A phenylalanine juts from a strand of the target, a Streptomyces ester cyclase, at the edge of a hydrophobic patch bordered by charged side chains.

The target sequence is: MSLSLGNDTSALAGAVLKVYESGDLDRVEELISPELVDHNQPAGTGSGIDAVRVLVRSVKEGFSGTRIEEIFRGATADGWAVSQWRMTAVHTGDWFGVPATGREVSFTGIDLWRAENGRMVEVRHAEDLLQLQMQLTG

The starting design, a 72-residue minibinder, is: GLQDAKKAQAYVKANPDELSEAAIKTMKDYLATGPSDTSEYEEMAKTLAEYLIHHGRLEEAVKVIEDFLAKQ

In silico complex, binder last:
């Protein structure tokens, strides 16, 4: 058992980003608890782990050439992983009702994760979705 | 007020590697009392959190994000 739960959570946060980058839906259950609480869950995405599956699928189907760069990954003393990232991709499919534009996108986010027993159980996140929307409609 | 907070925001964006406690305080003060339903507020919260992360002040960055989301 790790003496720092935050460090274990940080490694899991990195793995989650790789799932979003690859679209590997099979790995969601390895990383995310069925009991996940997402404090700012996107509307219409269902519950907990189902919302993660929807989001992973939306990126996989809406974008091509997806790459996610880790700007920062670390842990607080009380066990939160802080994950700051940048996604770049090309908008080649439908994404939450926005038809493909063919545009290149780049936007950032901050995820705050907590894990128990090797799986994520809690998340808070802030993404630069206004910037993404402006890139898609601009 | 917002004007001072925007100056602090501009400063940290232009000088990300230079730690300014005054800029942090100015942005925190605005986020504590400013109108939380504006794009300026959202961008301020994100800028401050990113700046704090950059300087290794993770617990403060978490607090900024938590408080921001609680006001949404």

Every structure and binding effect here is a computed estimate, plausible but unmeasured.

At the start, binder Ile53 in helix 3 and Leu58 in helix 4 share that phenylalanine, target Phe72. Helix 3 also reaches target Asp128, while helix 4 runs past target Leu112 to Arg124.

The first step makes Glu50Asp and Glu59Arg. Of the two designs, the start is predicted to be the far better binder. Glu50 only grazes the target, whereas Glu59 rests against target Thr76 and hydrogen-bonds to the Ala77 backbone. Arginine may suit that spot poorly, but the variant cannot be placed reliably.

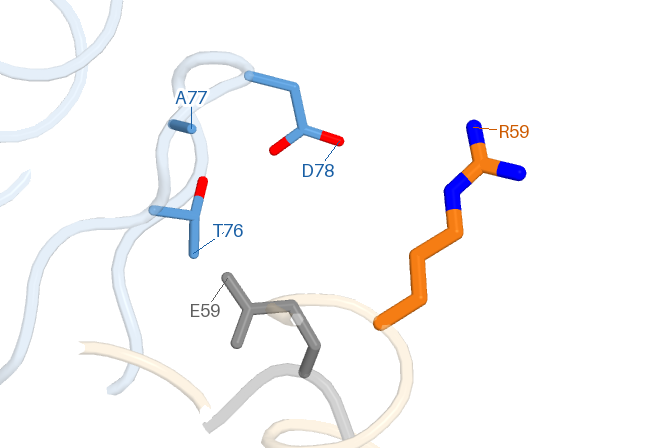
Glu59Arg, with the old side chain gray, the new one orange, and target Thr76, Ala77 and Asp78 blue. Here and below, any dashes link polar atoms that lie close in one sampled model; the text counts only contacts that most of the models share.

Relative to the start, Ile53Glu with Val62Ile makes a poorer predicted binder. Ile53 covers target Phe72, Val82 and Ile110, but glutamate keeps only Phe72, perhaps because a charge is costly among nonpolar groups. The binder shifts, and residue 62 leaves target Leu112 for the region around Thr76.

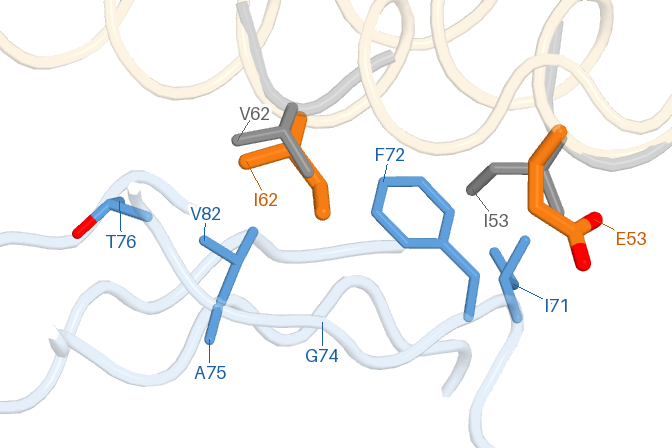
Val62Ile and Ile53Glu near target Phe72, Thr76 and Val82, with the old binder overlaid on the new pose.

Next come Glu59Thr and Leu69Ala, expected to bind far more loosely than the start. No dependable complex emerges. Both shorten helix 4 side chains that touch the target, and alanine probably cannot fill the space Leu69 occupies against target Asn40 and Arg124.

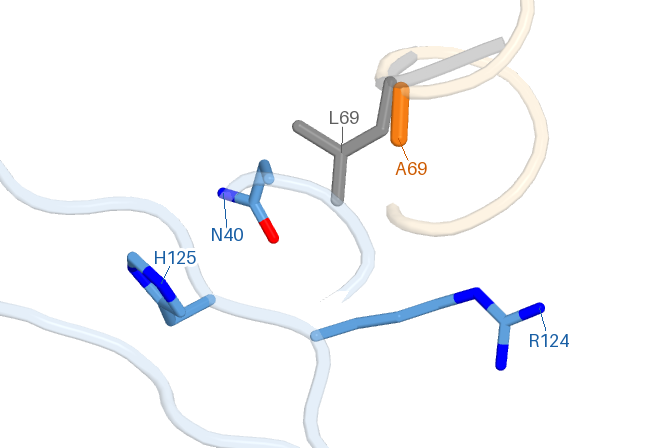
Leu69Ala, overlaid on the earlier pose, near target Asn40 and Arg124.

Between the start and a variant with Thr26Ser, Ile53Glu and Leu58Asp, the prediction strongly favors the start. Thr26, in helix 2, has no lasting target contact. The other substitutions turn both hydrophobic partners of target Phe72 into acids, a plausible reason the variant finds no settled position.

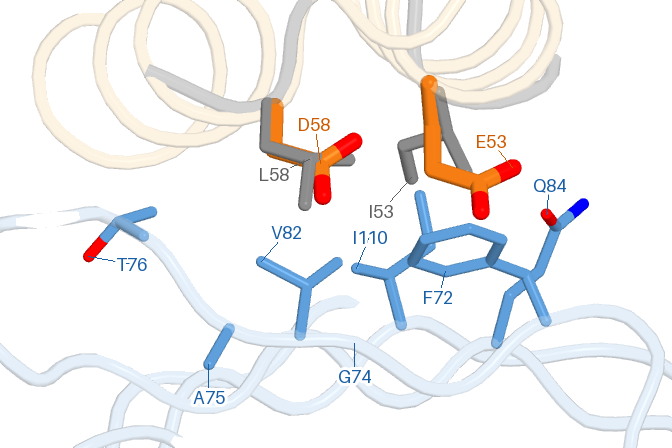
Ile53Glu and Leu58Asp, overlaid on the earlier pose, around target Phe72 and Val82.

Ile65Trp with Glu66Trp makes a far poorer predicted binder than the start. In helix 4, Ile65 touches target Leu112 and Glu66 forms a salt bridge with target Arg124. Two bulky rings may not fit here, though the variant's placement is too uncertain to tell.

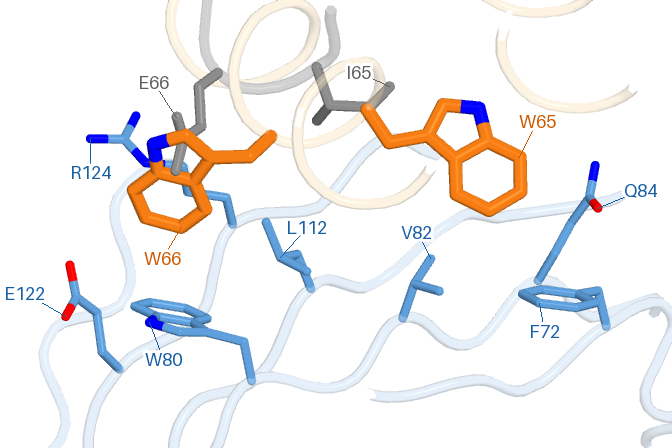
Ile65Trp and Glu66Trp near target Trp80, Leu112 and Arg124.

With Asp29Glu and Lys46Val, binding is expected to be far looser than at the start, and no clear arrangement appears. Asp29, in helix 2, makes no steady contact. Lys46, in helix 3, hydrogen-bonds to target Thr108 and lies against Asp128, and valine offers neither that bond nor a complementary charge.

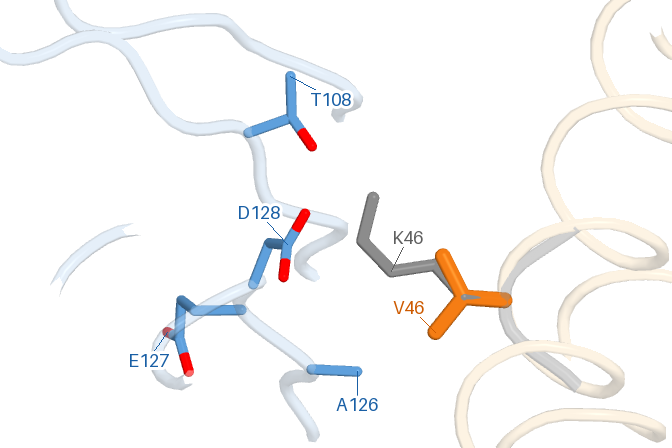
Lys46Val, overlaid on the earlier pose, near target Thr108 and Asp128.

The next step combines Lys6Leu, Glu42Arg and Leu69Val, and the variant is predicted to bind far better than the start. Val69 keeps leucine's contacts with target Asn40 and Arg124 and adds His39, while Leu6 and Arg42 have no steady partners. Binder Glu50 gains target Ile110, although Glu59 loses its hydrogen bond and Glu66 its salt bridge. Compact valine may fit more snugly, but its share is not isolated. All three substitutions carry forward.

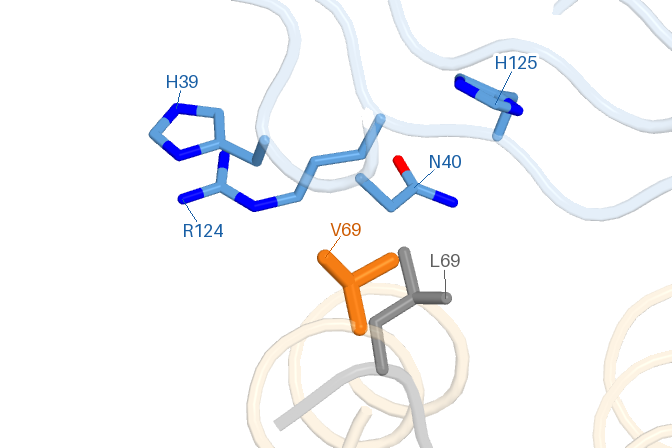
Leu69Val beside target His39, Asn40 and Arg124.

Relative to this new best design so far, Arg42Glu with Lys46Val makes a better predicted binder, and both are kept. The restored Glu42 hydrogen-bonds to the backbone of target Glu127, despite their like charges. Val46 gives up the bond to target Thr108 and nestles against Ala126 and Glu127. Lys46Val was earlier part of a large loss, so its effect seems to depend on the accompanying residues.

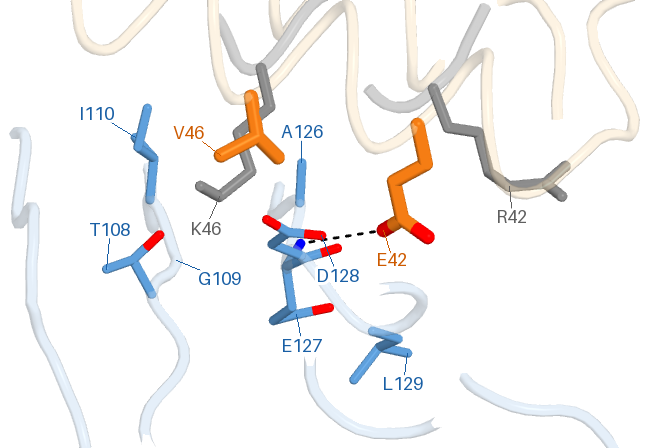
Lys46Val and Arg42Glu near target Thr108, Ala126 and Glu127.

Val46Leu, Glu50Ser and Glu66Tyr together are expected to loosen binding greatly, leaving no trustworthy complex. In the best design so far, Glu50 lies against target Gln84 and Ile110 and hydrogen-bonds to Thr108, while Glu66 bonds to target Trp80. Serine may be too short, and the other two replacements too bulky.

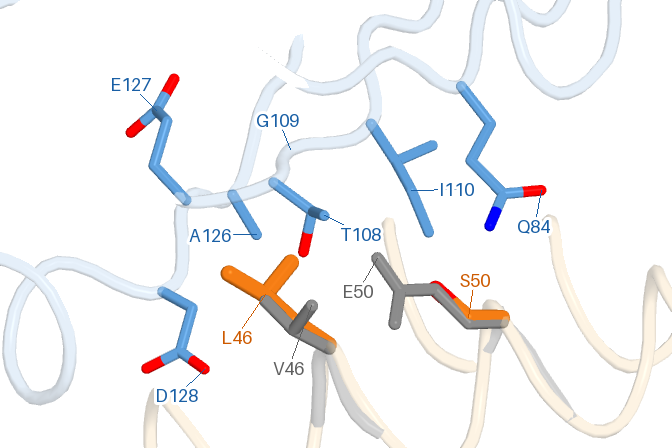
Glu50Ser and Val46Leu, overlaid on the earlier pose, near target Gln84, Thr108 and Ala126.

Set against a variant with Glu42Ser and Glu43Asp, the best design so far is much the better predicted binder. The variant has no well-defined placement. Serine probably falls short of the target Glu127 backbone, and aspartate preserves the negative charge that Glu43 holds near target Asp128.

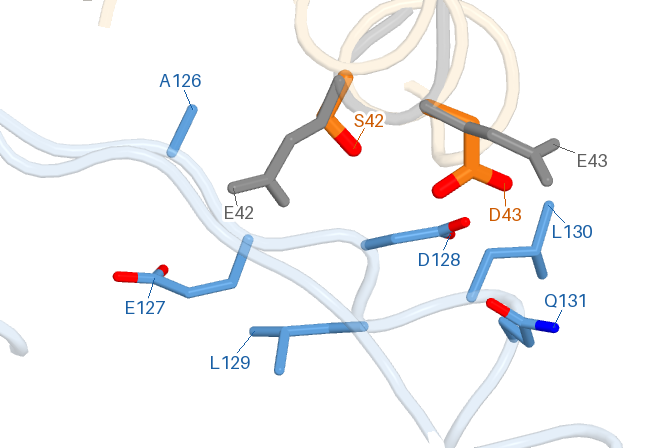
Glu42Ser and Glu43Asp, overlaid on the earlier pose, beside target Glu127 and Asp128.

Ser39His with Val69Leu makes a far poorer predicted binder, which docks differently. Binder residue 39, in helix 3, loses touch with target Leu130, and residue 69 leaves target His39, Asn40 and Arg124 for Trp80 and Leu112. This fits a preference for valine at 69, although the new histidine could also be responsible.

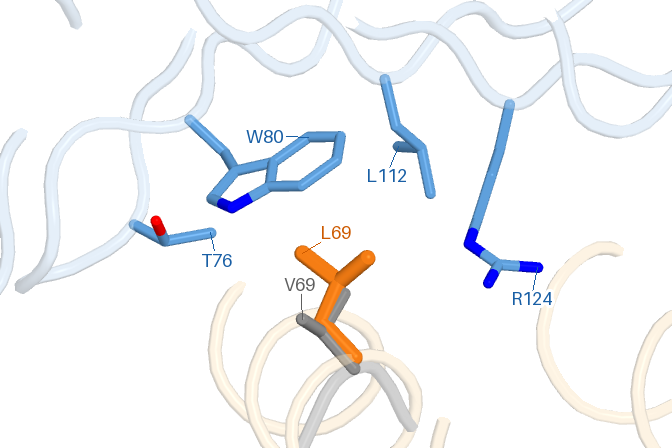
Val69Leu near target Trp80 and Leu112, with the old binder overlaid on the new pose.

Now consider Glu50Trp and Val69His, modelled as far looser than the best design so far. Both put rings where non-aromatic side chains already meet the target, near its Ile110 and His39 respectively. Crowding is plausible, but there is no reliable structure to confirm it.

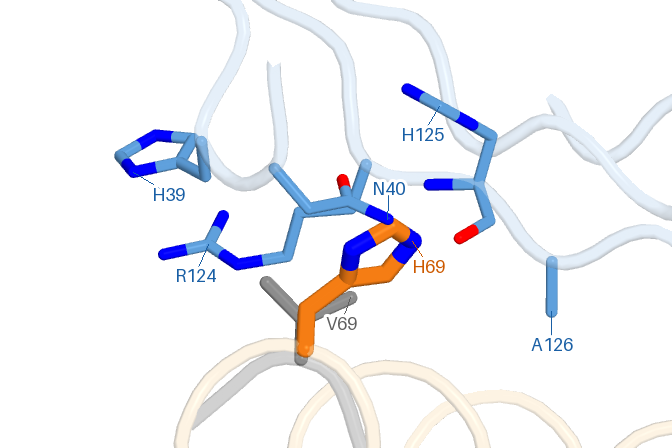
Val69His, overlaid on the earlier pose, near target His39, Asn40 and Arg124.

For Glu42Arg with His54Arg, the prediction strongly prefers the best design so far and leaves the variant's position unresolved. Arginine replaces the glutamate bonded to target Glu127, while His54, in helix 3, has no steady contact to lose. Since Arg42 appeared in an earlier improvement, the contacts do not fully explain this drop.

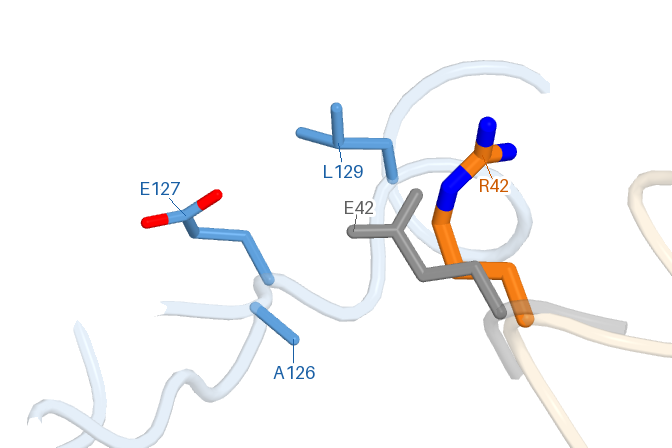
Glu42Arg near target Ala126, Glu127 and Leu129.

Glu42Asp, Glu43Ile and Leu58Asp make a far poorer predicted binder, with no convincing fit. Leu58 lies among target Phe72, Ala75, Thr76 and Val82, where aspartate would probably shed water without gaining a charged partner. Both variants containing Leu58Asp fare badly, though neither tests it alone.

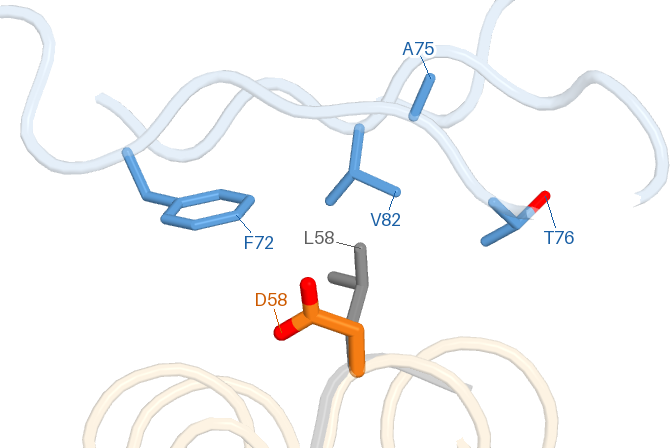
Leu58Asp, overlaid on the earlier pose, among target Phe72, Ala75, Thr76 and Val82.

Another step brings Glu42Met, Glu43Lys and Ile53Tyr, expected to bind far more loosely. Met42 touches target Glu127 and Asp128 without the backbone hydrogen bond, and Lys43 only brushes Asp128 despite its opposite charge. Tyr53 keeps target Phe72 but loses Gln84 and Ile110. The binder shifts, taking its Val46 off target Ala126 and Glu127.

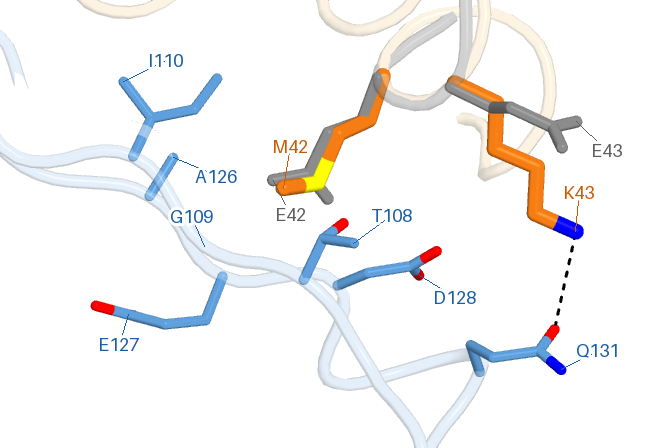
Glu42Met and Glu43Lys near target Glu127 and Asp128, with the old binder overlaid on the new pose.

Of the best design so far and a variant with Ser39Leu and Glu43Gly, the better predicted binder is the variant. Where serine meets only target Leu130, leucine spans Leu129, Leu130 and Gln133 on a target helix. Glycine removes the negative charge beside target Asp128. Added hydrophobic contact and reduced repulsion may both help, and both substitutions carry forward.

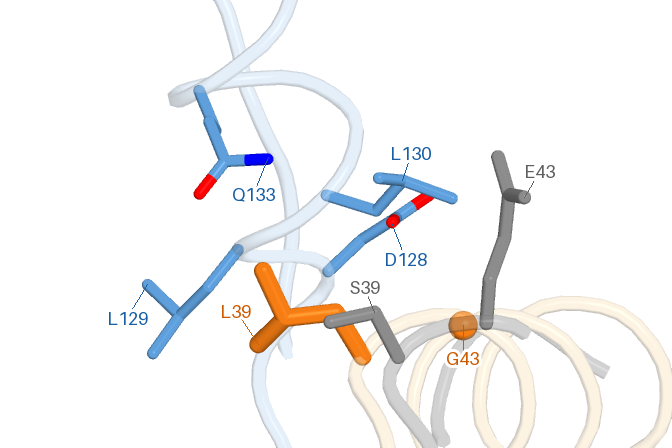
Ser39Leu and Glu43Gly near target Asp128, Leu129, Leu130 and Gln133.

Relative to that design, Val46Ala with Leu58Glu makes a poorer predicted binder. Ala46 retains target Ala126 but loses Glu127 and Asp128, while Glu58 retains target Phe72 but loses Thr76 and Val82. Binder Glu66 also drops its bond to target Trp80. Thinner packing on both helices is a likely cause.

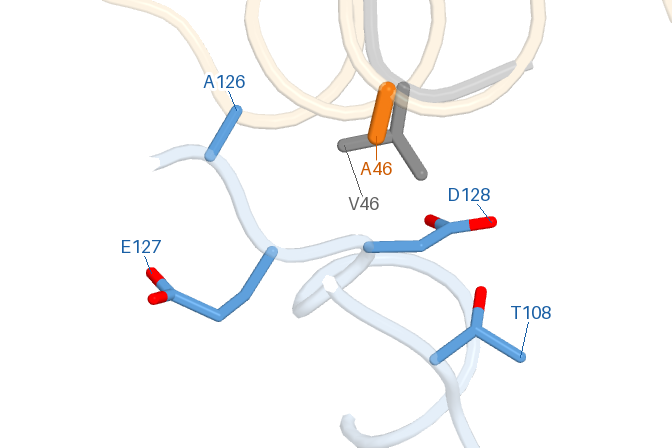
Val46Ala beside target Ala126, Glu127 and Asp128.

With Gly43Ser and Glu50Arg, predicted binding is about the same as for the best design so far, so neither is kept. Ser43 hydrogen-bonds to target Asp128 and touches Leu130. Arg50 stays against target Gln84 and Ile110 but no longer bonds to Thr108. These changes may offset each other, or each may matter little.

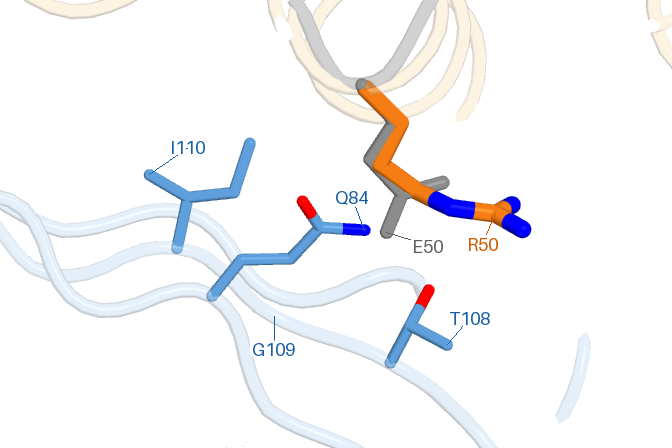
Glu50Arg near target Gln84, Thr108 and Ile110.

The best design overall carries Lys6Leu, Ser39Leu, Glu43Gly, Lys46Val and Leu69Val. It is predicted to bind far better than the start, with a confidently modelled interface.

Its sequence is: GLQDALKAQAYVKANPDELSEAAIKTMKDYLATGPSDTLEYEGMAVTLAEYLIHHGRLEEAVKVIEDFVAKQ

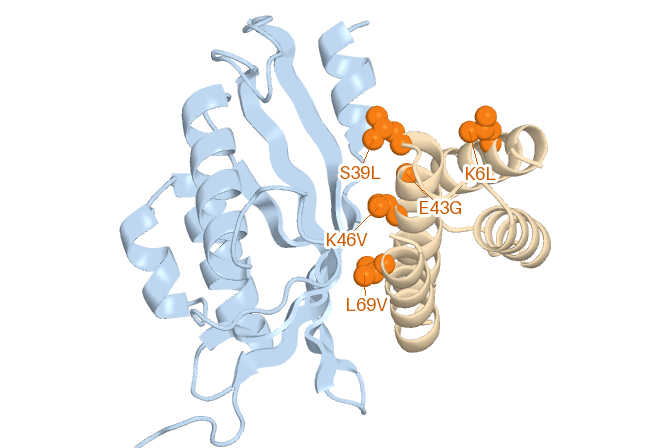
The final complex, with the target pale blue, the binder pale orange and side chains that differ from the start as orange spheres.

The predictions favor a binder that lays aliphatic side chains along helices 3 and 4. Ile53 and Leu58 meet target Phe72, Val62 and Ile65 cover target Leu112, and Val46 sits against target Ala126. At the ends, Leu39 reaches the target helix at Leu130 and a compact Val69 fits beside target His39.

Among the other binder positions, they favor glutamate at 42 for the target Glu127 backbone, a small neutral residue at 43 beside target Asp128, and a long, flexible side chain at 50. Glu59 and Glu66 supply hydrogen bonds to target Ala77 and Trp80. They disfavor acids at 53 and 58, and new aromatic rings at 50, 53, 65, 66 and 69. Because every step changes several residues, each preference is an inference from combinations.